# Side-chain replacements in a minibinder for a hydrogenase maturation protease

The starting design is a 68-residue minibinder that lays two helices, joined by a loop, against a bacterial hydrogenase maturation protease. Every structure and binding outcome described here is a computational prediction rather than a measurement.

Target sequence: MEKIGVMGVGNVLLRDEGFGVKLLYILQAKYEFPDNVILIDGGTAGILLSPEIDQLDKLLIIDVVRAEGKPGDIKLYEKEDFFLDRLPLKLSPHQLGLQEVLLLNEIKGSCPKEIKLVGVIPKSIETGTNLSPELEEKIPEVERLVLEILRAWGVEPKEKEEPETLNLWWEKKPSEEA

Starting design: GETEAEREARKRLLRRIRARLRIAYRLMLEEADAAERMGLGPYAEKQRRNVERSRDYVLGEIEELLAE

Backbone model:
Amino acid sequence: MEKIGVMGVGNVLLRDEGFGVKLLYILQAKYEFPDNVILIDGGTAGILLSPEIDQLDKLLIIDVVRAEGKPGDIKLYEKEDFFLDRLPLKLSPHQLGLQEVLLLNEIKGSCPKEIKLVGVIPKSIETGTNLSPELEEKIPEVERLVLEILRAWGVEPKEKEEPETLNLWWEKKPSEEA
Amino acid sequence: GETEAEREARKRLLRRIRARLRIAYRLMLEEADAAERMGLGPYAEKQRRNVERSRDYVLGEIEELLAE
């Protein structure tokens, strides 16, 4: 059975830059995944954070991207796009090194056979932990797209009857301010 | 196999990858430090651990490849 990773990437302290990580926790709260699927909180290191990425056959990355379009627009990129210079140049400091790690993995012969990046164009990357309204609105659409990609890879996530309470540990709660 | 010229080119590429990744890892640690100063210690600690683990693993693999 193929090993599949779903990685959320971004800086949760810079509003929309945290979109990928937030979506990952939403997926974790709402769905049960087969044992061959791992959910990876990549944080600001992206593909650089986890040695488990070396052992994956397929990798789905969720992140924000700088591309032509409007905030909230969804862009899909594949493994070949990283090598054909079709990705937006330098998305942010937090995505630095992605091409370098992919090149390293190609040299090692350990690069996942398939990589997909689901990118969303951000509205705001200012300091803060809450998403812009534009990206908040897109959560359901990106969630559906992620599930479609996983199904195409032979994964059938099961929606939980009672989703777990979403508690994003980087967000302050009103009771914590007293 | 690999010619001497191809081996040298591969090692030059590895050194460039190493240099750029060192910069990336340093910046990510600085971001974790900033998060700690904002009062988000548990988040900062998790990010620091992730970055350090990745750095040790990836840079270690590059050193092994350079030694070949």
């Amino acid at each position: 059975m193929e090993k599949i990773g779903v990685m959320g990437v971004g800086n949760v302290l810079l509003r929309d830059e945290g979109f990928g990580v937030k979506l990952l926790y939403i997926l974790q709260a709402k769905y049960e995944f087969p044992d061959n699927v791992i959910l990876i909180d990549g944080g600001t290191a992206g593909i650089l954070l986890s040695p488990e990425i070396d052992q994956l056959d397929k990798l789905l990355i969720i992140d924000v991207v700088r591309a032509e379009g409007k905030p909230g627009d969804i862009k899909l990129y594949e493994k070949e796009d990283f090598f054909l210079d079709r990705l937006p140049l330098k998305l942010s400091p937090h995505q630095l090194g992605l091409q370098e790690v992919l090149l390293l993995n190609e040299i090692k012969g350990s690069c996942p056979k398939e990589i997909k990046l689901v990118g969303v164009i951000p509205k705001s990357i200012e300091t803060g932990t809450n998403l812009s309204p534009e990206l908040e609105e897109k959560i359901p659409e990106v969630e559906r797209l992620v599930l479609e990609i996983l199904r195409a890879w032979g994964v059938e996530p099961k929606e939980k009857e009672e989703p777990e309470t979403l508690n994003l540990w980087w967000e302050k709660k009103p009771s914590e301010e007293a | 196999g690999e010619t001497e010229a191809e081996r040298e080119a591969r090692k030059r590429l590895l050194r460039r990858i190493r240099a750029r990744l060192r910069i990336a890892y340093r910046l990510m640690l600085e971001e974790a430090d900033a998060a700690e100063r904002m009062g988000l210690g548990p988040y900062a600690e998790k990010q620091r651990r992730n970055v350090e683990r990745s750095r040790d693993y990836v840079l270690g693999e590059i050193e092994e490849l350079l030694a070949e």

The binder's first helix follows a helical, largely nonpolar stretch of the target. Binder Leu13 and Leu14 meet target Ile107, while binder Ile17, Leu21 and Ala24 cover the surface from target Leu96 to Leu104. Binder Arg20 forms a salt bridge with target Glu100, and binder Glu31 hydrogen-bonds to target His94.

On the second helix, binder Tyr43 rests against target Val12, Leu13 and Trp169, and binder Ser54 meets the loop carrying target Leu48. Farther along, binder Glu61 pairs with target Lys108. Each design below makes one replacement in the best design so far and is compared with it.

## Ile17→Val

Computed binding goes down when valine replaces Ile17 in the binder's first helix. Isoleucine touches target Glu100, Leu103 and Leu104, whereas valine, shorter by a carbon, no longer reaches Leu104. That carbon probably helps cover the nonpolar patch, and isoleucine stays.

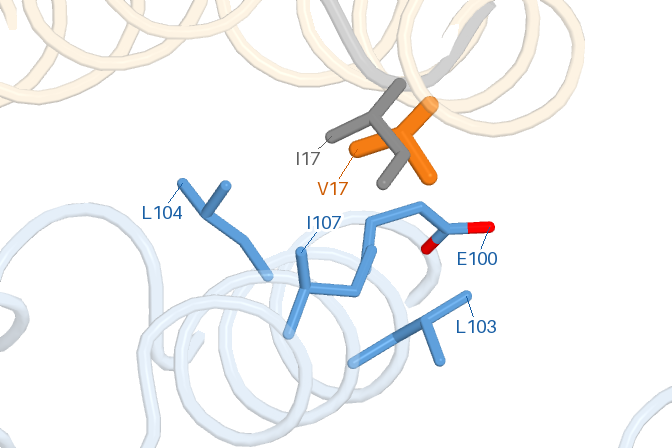
Binder Ile17→Val, with the old side chain in gray, the new one in orange, and target Glu100, Leu103, Leu104 and Ile107 in blue. Each close-up shows one of several predicted models, with close polar atoms joined by dashes; some don't hold up in repeat predictions, and the text doesn't count them.

## Arg10→Lys

Arg10→Lys, early in the first helix, leaves the modelled interaction about the same. Lysine keeps the positive charge and settles against target Ile107, which arginine only grazes. Elsewhere, target Leu48 loses its contacts with binder Tyr25 and Met28 and its backbone hydrogen bond to binder Ser54. The gain and losses may offset each other, and Arg10 is retained.

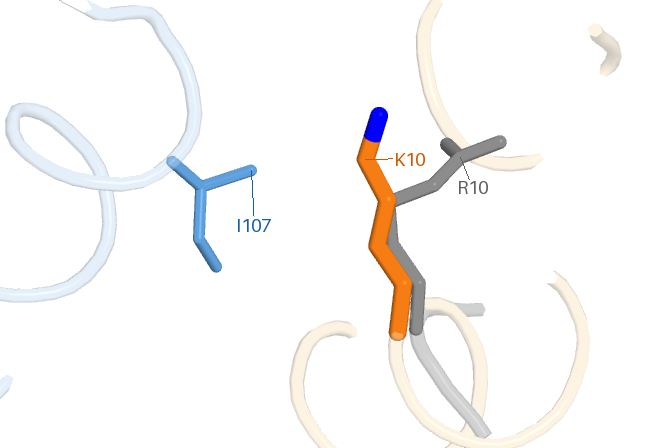
Binder Arg10→Lys beside target Ile107.

## Leu13→Lys

The calculation favors Leu13→Lys, one turn along the same binder helix. Both side chains lie against target Ile107. Lysine can offer its hydrocarbon stem while leaving its charged tip in water, which may suit the rim of an interface. Binder Leu27 also gains contact with target Pro93, and binder Met28 leaves target Ala45, but these shifts do not clearly explain the gain. The Lys13 variant becomes the best design so far.

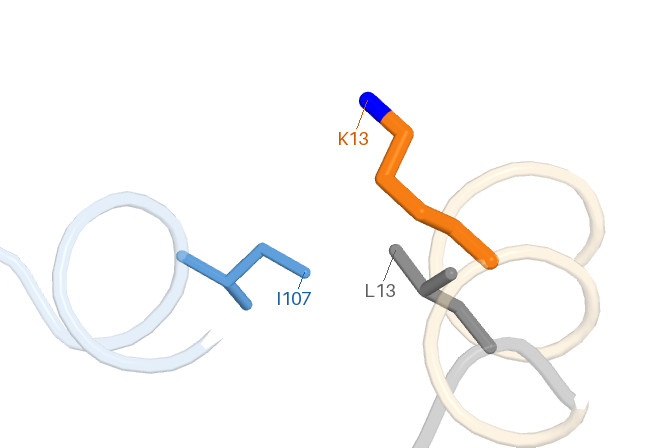
Binder Leu13→Lys next to target Ile107.

## Glu61→Tyr

With Glu61→Tyr in the second helix, the modelled interaction gets much weaker. Glutamate forms a salt bridge with target Lys108, despite lying near the like charge of target Asp54. Tyrosine touches target Leu104 and Lys108 but cannot form the ion pair, and binder Ile17 loses its hold on Leu104. The ring's packing seems a poor exchange for these interactions, so Glu61 remains.

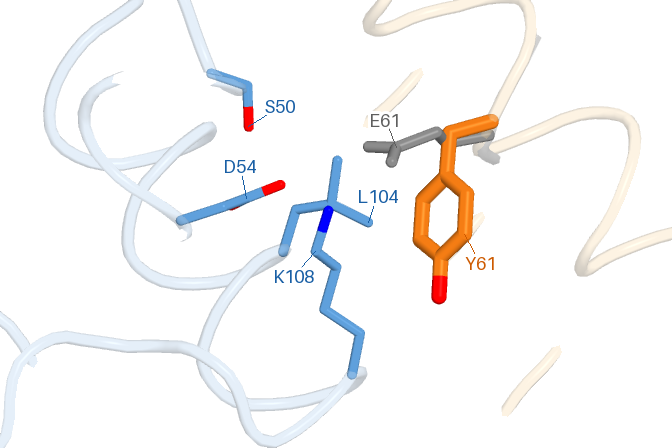
Binder Glu61→Tyr among target Ser50, Asp54, Leu104 and Lys108.

## Ile23→Arg

Ile23→Arg, in the middle of the first helix, is disfavored by the calculation. The old nonpolar side chain and the new charged one both merely brush target Leu96, so the contacts leave the decline unexplained. The replacement is dropped.

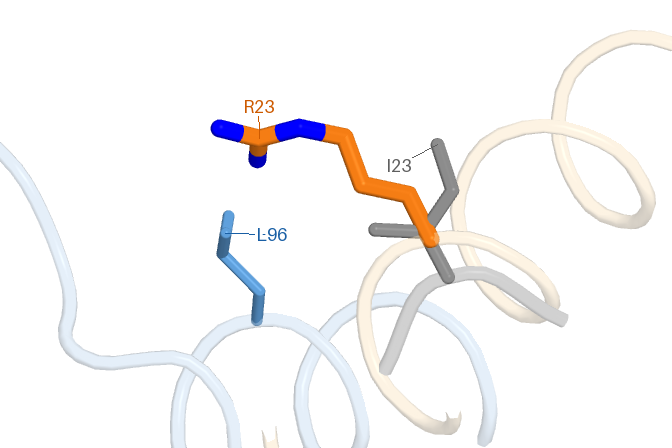
Binder Ile23→Arg near target Leu96.

## Ala24→Leu

Computed binding falls sharply when the neighboring Ala24 becomes leucine. Alanine's methyl group sits against target Leu96, and leucine reaches target Pro93 as well. New contacts also form with target Ile47 and Leu48, but binder Ile17, Leu21 and Met28 part from target Leu104, Gly97 and Pro93, respectively. The larger side chain appears to disturb the seating of the whole first helix. Alanine is kept.

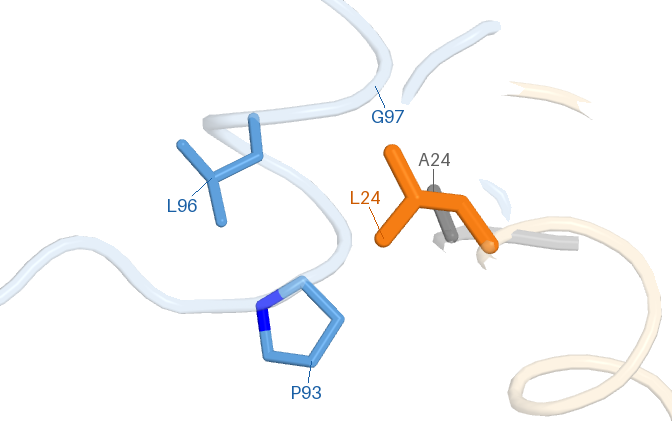
Binder Ala24→Leu with target Pro93, Leu96 and Gly97.

## Leu65→Val

Near the end of the second helix, Leu65→Val is strongly disfavored by the calculation. Leucine makes only glancing contact with target Leu104 and Lys108, and valine has no consistent contact at all. So small a loss hardly explains so large an effect. Valine branches close to the backbone and is a poorer helix former, which may contribute. The binder keeps Leu65.

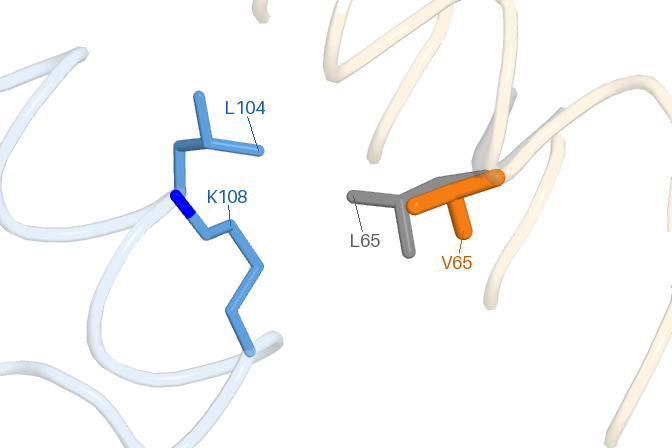
Binder Leu65→Val shown with target Leu104 and Lys108.

## Leu21→Phe

Leu21→Phe, at the center of the first helix, greatly weakens the modelled interaction. Leucine fits against target Gly97 and Glu100. Phenylalanine keeps Glu100 but leaves Gly97 for target Ile47, Val101 and Leu104. Meanwhile, binder Ile17 loses target Glu100, binder Ala24 loses target Leu96, and binder Met28 trades target Pro93 for Ala45. The ring probably finds room at its neighbors' expense, and leucine stays.

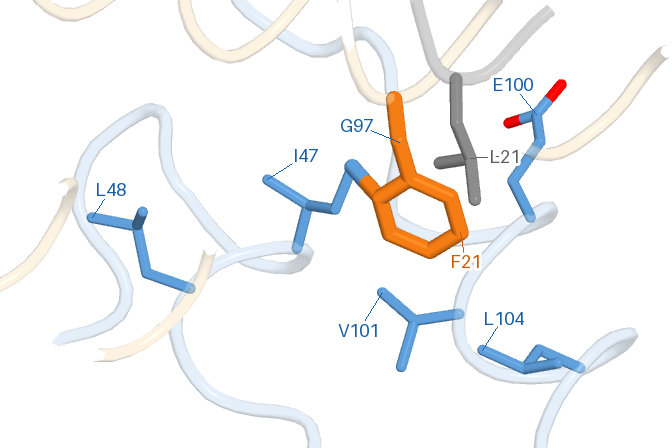
Binder Leu21→Phe amid target Ile47, Leu48, Gly97, Glu100, Val101 and Leu104.

## Glu61→Arg

Reversing a charge on the second helix with Glu61→Arg sends computed binding far down. The salt bridge to target Lys108 gives way to a close approach of positive charges. Binder Leu65 gains contact with that lysine, but binder Ile17 loses target Leu104. Together with the tyrosine result, this suggests that pairing with Lys108 matters more than escaping repulsion from target Asp54. Glutamate is retained.

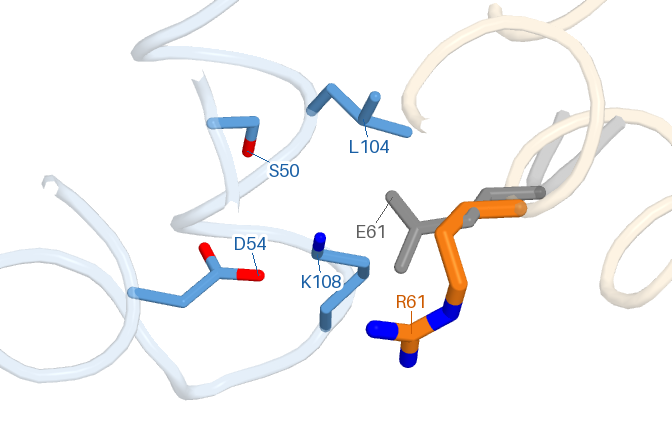
Binder Glu61→Arg with target Ser50, Asp54, Leu104 and Lys108.

## Leu27→Gly

Computed binding goes up with Leu27→Gly in the first helix. Leucine rests on target Pro93, which glycine scarcely reaches. Binder Ile23 now lies against target Leu96, although binder Glu31 comes near the like charge of target Glu17. Glycine usually costs helix stability, but removing bulk here may let the helix settle more comfortably on the target. Gly27 joins Lys13 in the best design so far.

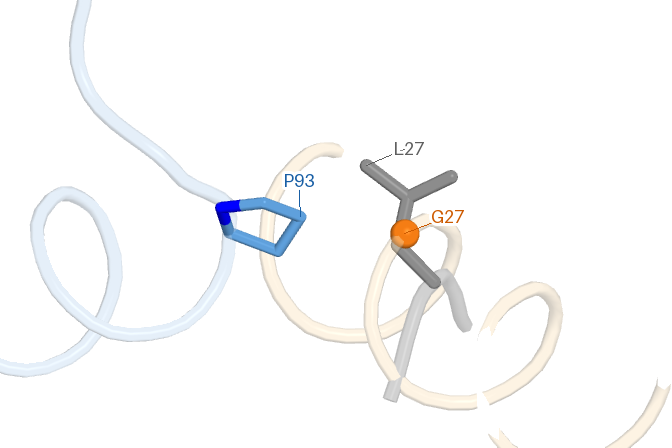
Binder Leu27→Gly beside target Pro93.

## Ser54→Glu

The modelled interaction gets stronger with Ser54→Glu, midway along the second helix. In the preceding best design, serine simply touches target Leu48. Glutamate hydrogen-bonds to the Leu48 backbone and lies against both Leu48 and target Leu49, so it seems better able to engage this loop, where backbone groups can be free to take a partner. Binder Glu31 also gains contact with target Asn11, as does binder Leu65 with target Lys108. Glu54 is carried forward with Lys13 and Gly27.

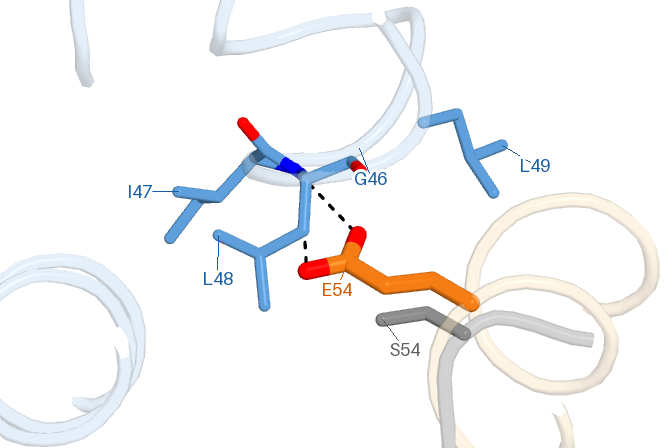
Binder Ser54→Glu alongside target Gly46, Ile47, Leu48 and Leu49.

## Glu54→Asp

Shortening the same side chain with Glu54→Asp makes little difference to computed binding. Aspartate still touches target Leu48 and gives up packing against target Leu49, while the backbone hydrogen bond moves from Leu48 to Leu49. The loop apparently accepts more than one arrangement. Glu54 stays in place.

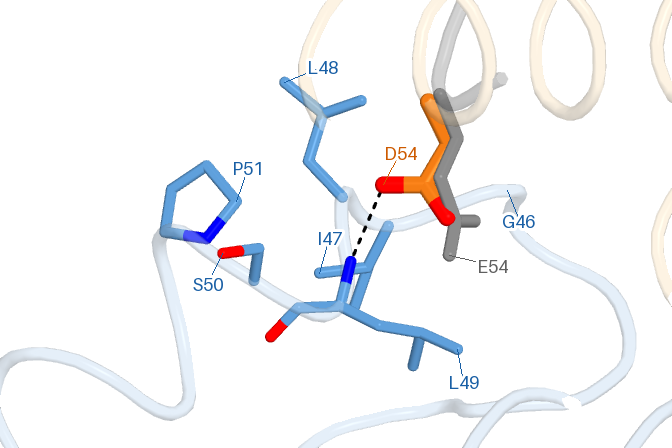
Binder Glu54→Asp with the target segment from Gly46 to Pro51.

## Arg20→His

The calculation neither favors nor disfavors Arg20→His in the first helix. Arginine lies against target Leu96 and Glu100 and forms a salt bridge with the latter. Histidine leaves Leu96 but still touches Glu100 and hydrogen-bonds to it, which may be an adequate substitute. Elsewhere, contacts appear with target Pro93 and Gly46, while binder Glu54 loses its hydrogen bond to the target loop. Arg20 is kept.

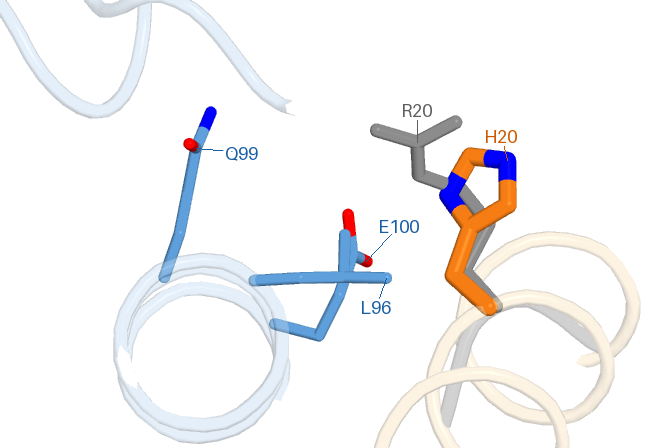
Binder Arg20→His near target Leu96, Gln99 and Glu100.

## Ala24→Leu with Gly27 and Glu54 present

In the binder that now carries Gly27 and Glu54, Ala24→Leu makes the modelled interaction far weaker. Leucine touches target Leu96, as alanine does, and the second helix gains hydrogen bonds to target Thr44 and Asp54. However, binder Ile17, Arg20 and Leu21 lose target Leu104, Leu96 and Gly97, respectively. Removing the side chain one turn away evidently makes no room for leucine, and alanine remains.

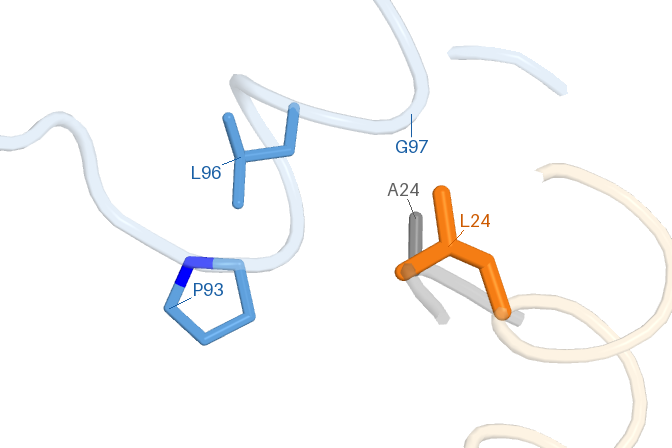
Binder Ala24→Leu beside target Pro93, Leu96 and Gly97.

## Ile23→His

Computed binding holds roughly steady with Ile23→His in the first helix. Isoleucine by now rests against target Leu96, whereas histidine only skims it. Binder Glu54 also loses its hydrogen bond to target Leu48, and binder Leu65 its contact with target Lys108. These contacts seem dispensable here, but histidine brings no advantage and is not adopted.

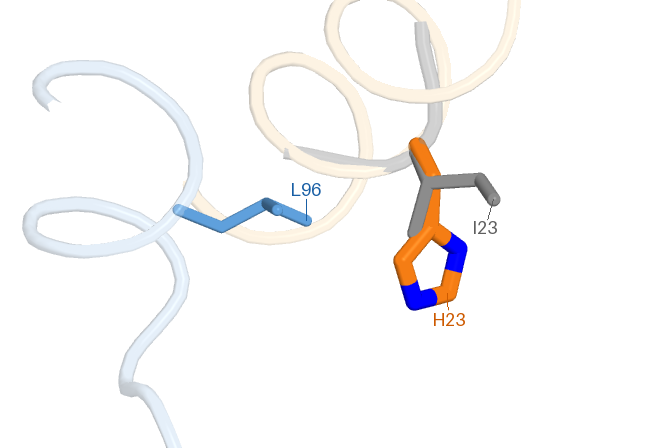
Binder Ile23→His next to target Leu96.

## Glu54→Gln

Removing a charge from the second helix with Glu54→Gln leaves the modelled interaction essentially unchanged. Glutamine stays against target Leu48, loses target Leu49, and hydrogen-bonds to the backbone of target Gly46 instead of Leu48. Since glutamate, aspartate and glutamine fare alike, a polar group with more reach than serine's probably matters more than charge. Glutamate is retained.

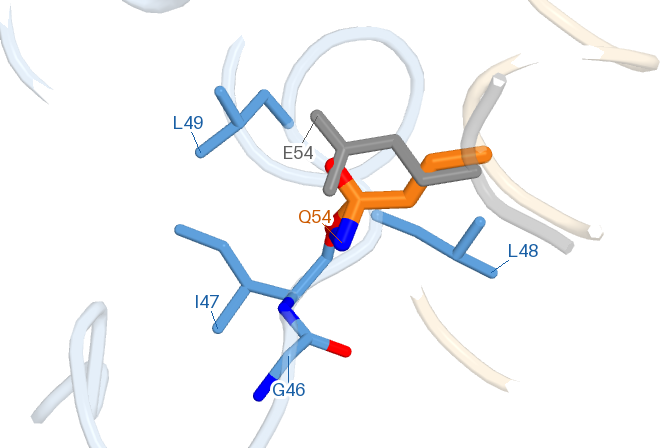
Binder Glu54→Gln with target Gly46, Ile47, Leu48 and Leu49.

## Leu65→Glu

Leu65→Glu, near the binder's C-terminus, gives about the same computed binding. Glutamate lies against target Lys108 as leucine does. Binder Asn50 gains contact with target Gly46, while binder Glu54 loses its hydrogen bond to target Leu48. Leucine and glutamate are both longer than valine and better suited to a helix, which may explain why either serves. Leu65 stays.

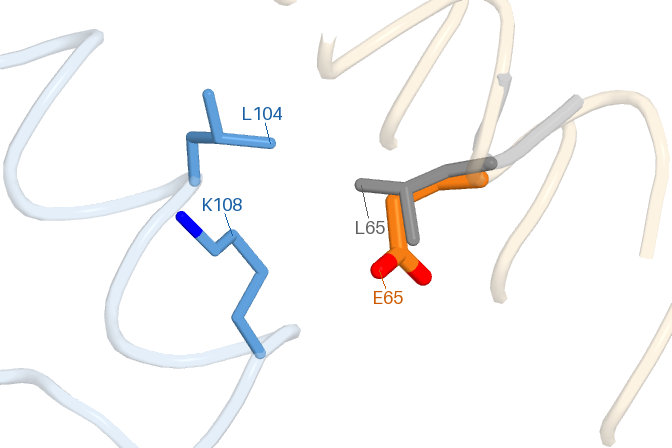
Binder Leu65→Glu near target Leu104 and Lys108.

## Leu13→Lys, Leu27→Gly and Ser54→Glu together

The best design overall carries these three replacements. The calculation favors it strongly over the starting design, and its interface is predicted with confidence.

Final design: GETEAEREARKRKLRRIRARLRIAYRGMLEEADAAERMGLGPYAEKQRRNVERERDYVLGEIEELLAE

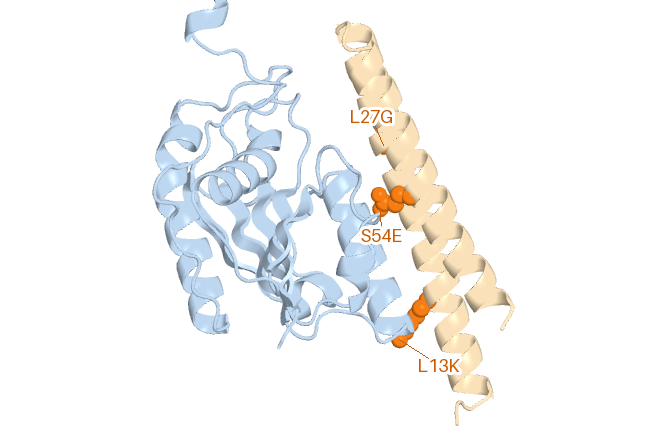
The whole final complex, with the target in pale blue, the binder in pale orange and the side chains that differ from the start as orange spheres.

## What this target wants from a binder

The predictions favor a closely fitted nonpolar face along the target surface from Pro93 to Ile107, supplied by binder Leu14, Ile17, Leu21, Ala24 and Met28. Size appears critical: isoleucine is preferred to valine at binder position 17, leucine to phenylalanine at 21, and alanine to leucine at 24. Beside this face, lysine is favored over leucine at 13, and glycine over leucine at 27.

Among the polar contacts, the predictions favor glutamate at binder position 61, opposite target Lys108. Position 54 accepts glutamate, aspartate or glutamine against the target loop from Gly46 to Leu49, and position 20 accepts arginine or histidine as a partner for target Glu100. Binder Glu31, Leu40, Tyr43 and Ile62 extend the interface, although, like Leu14 and Met28, they are not varied here.

The changes to avoid, by these predictions, are added bulk at binder positions 21 and 24, shortening at 17, loss of the acid at 61, arginine at 23 and valine at 65. A larger side chain can gain contacts of its own while its neighbors lose theirs, so each replacement is best judged by the modelled fit of the whole interface.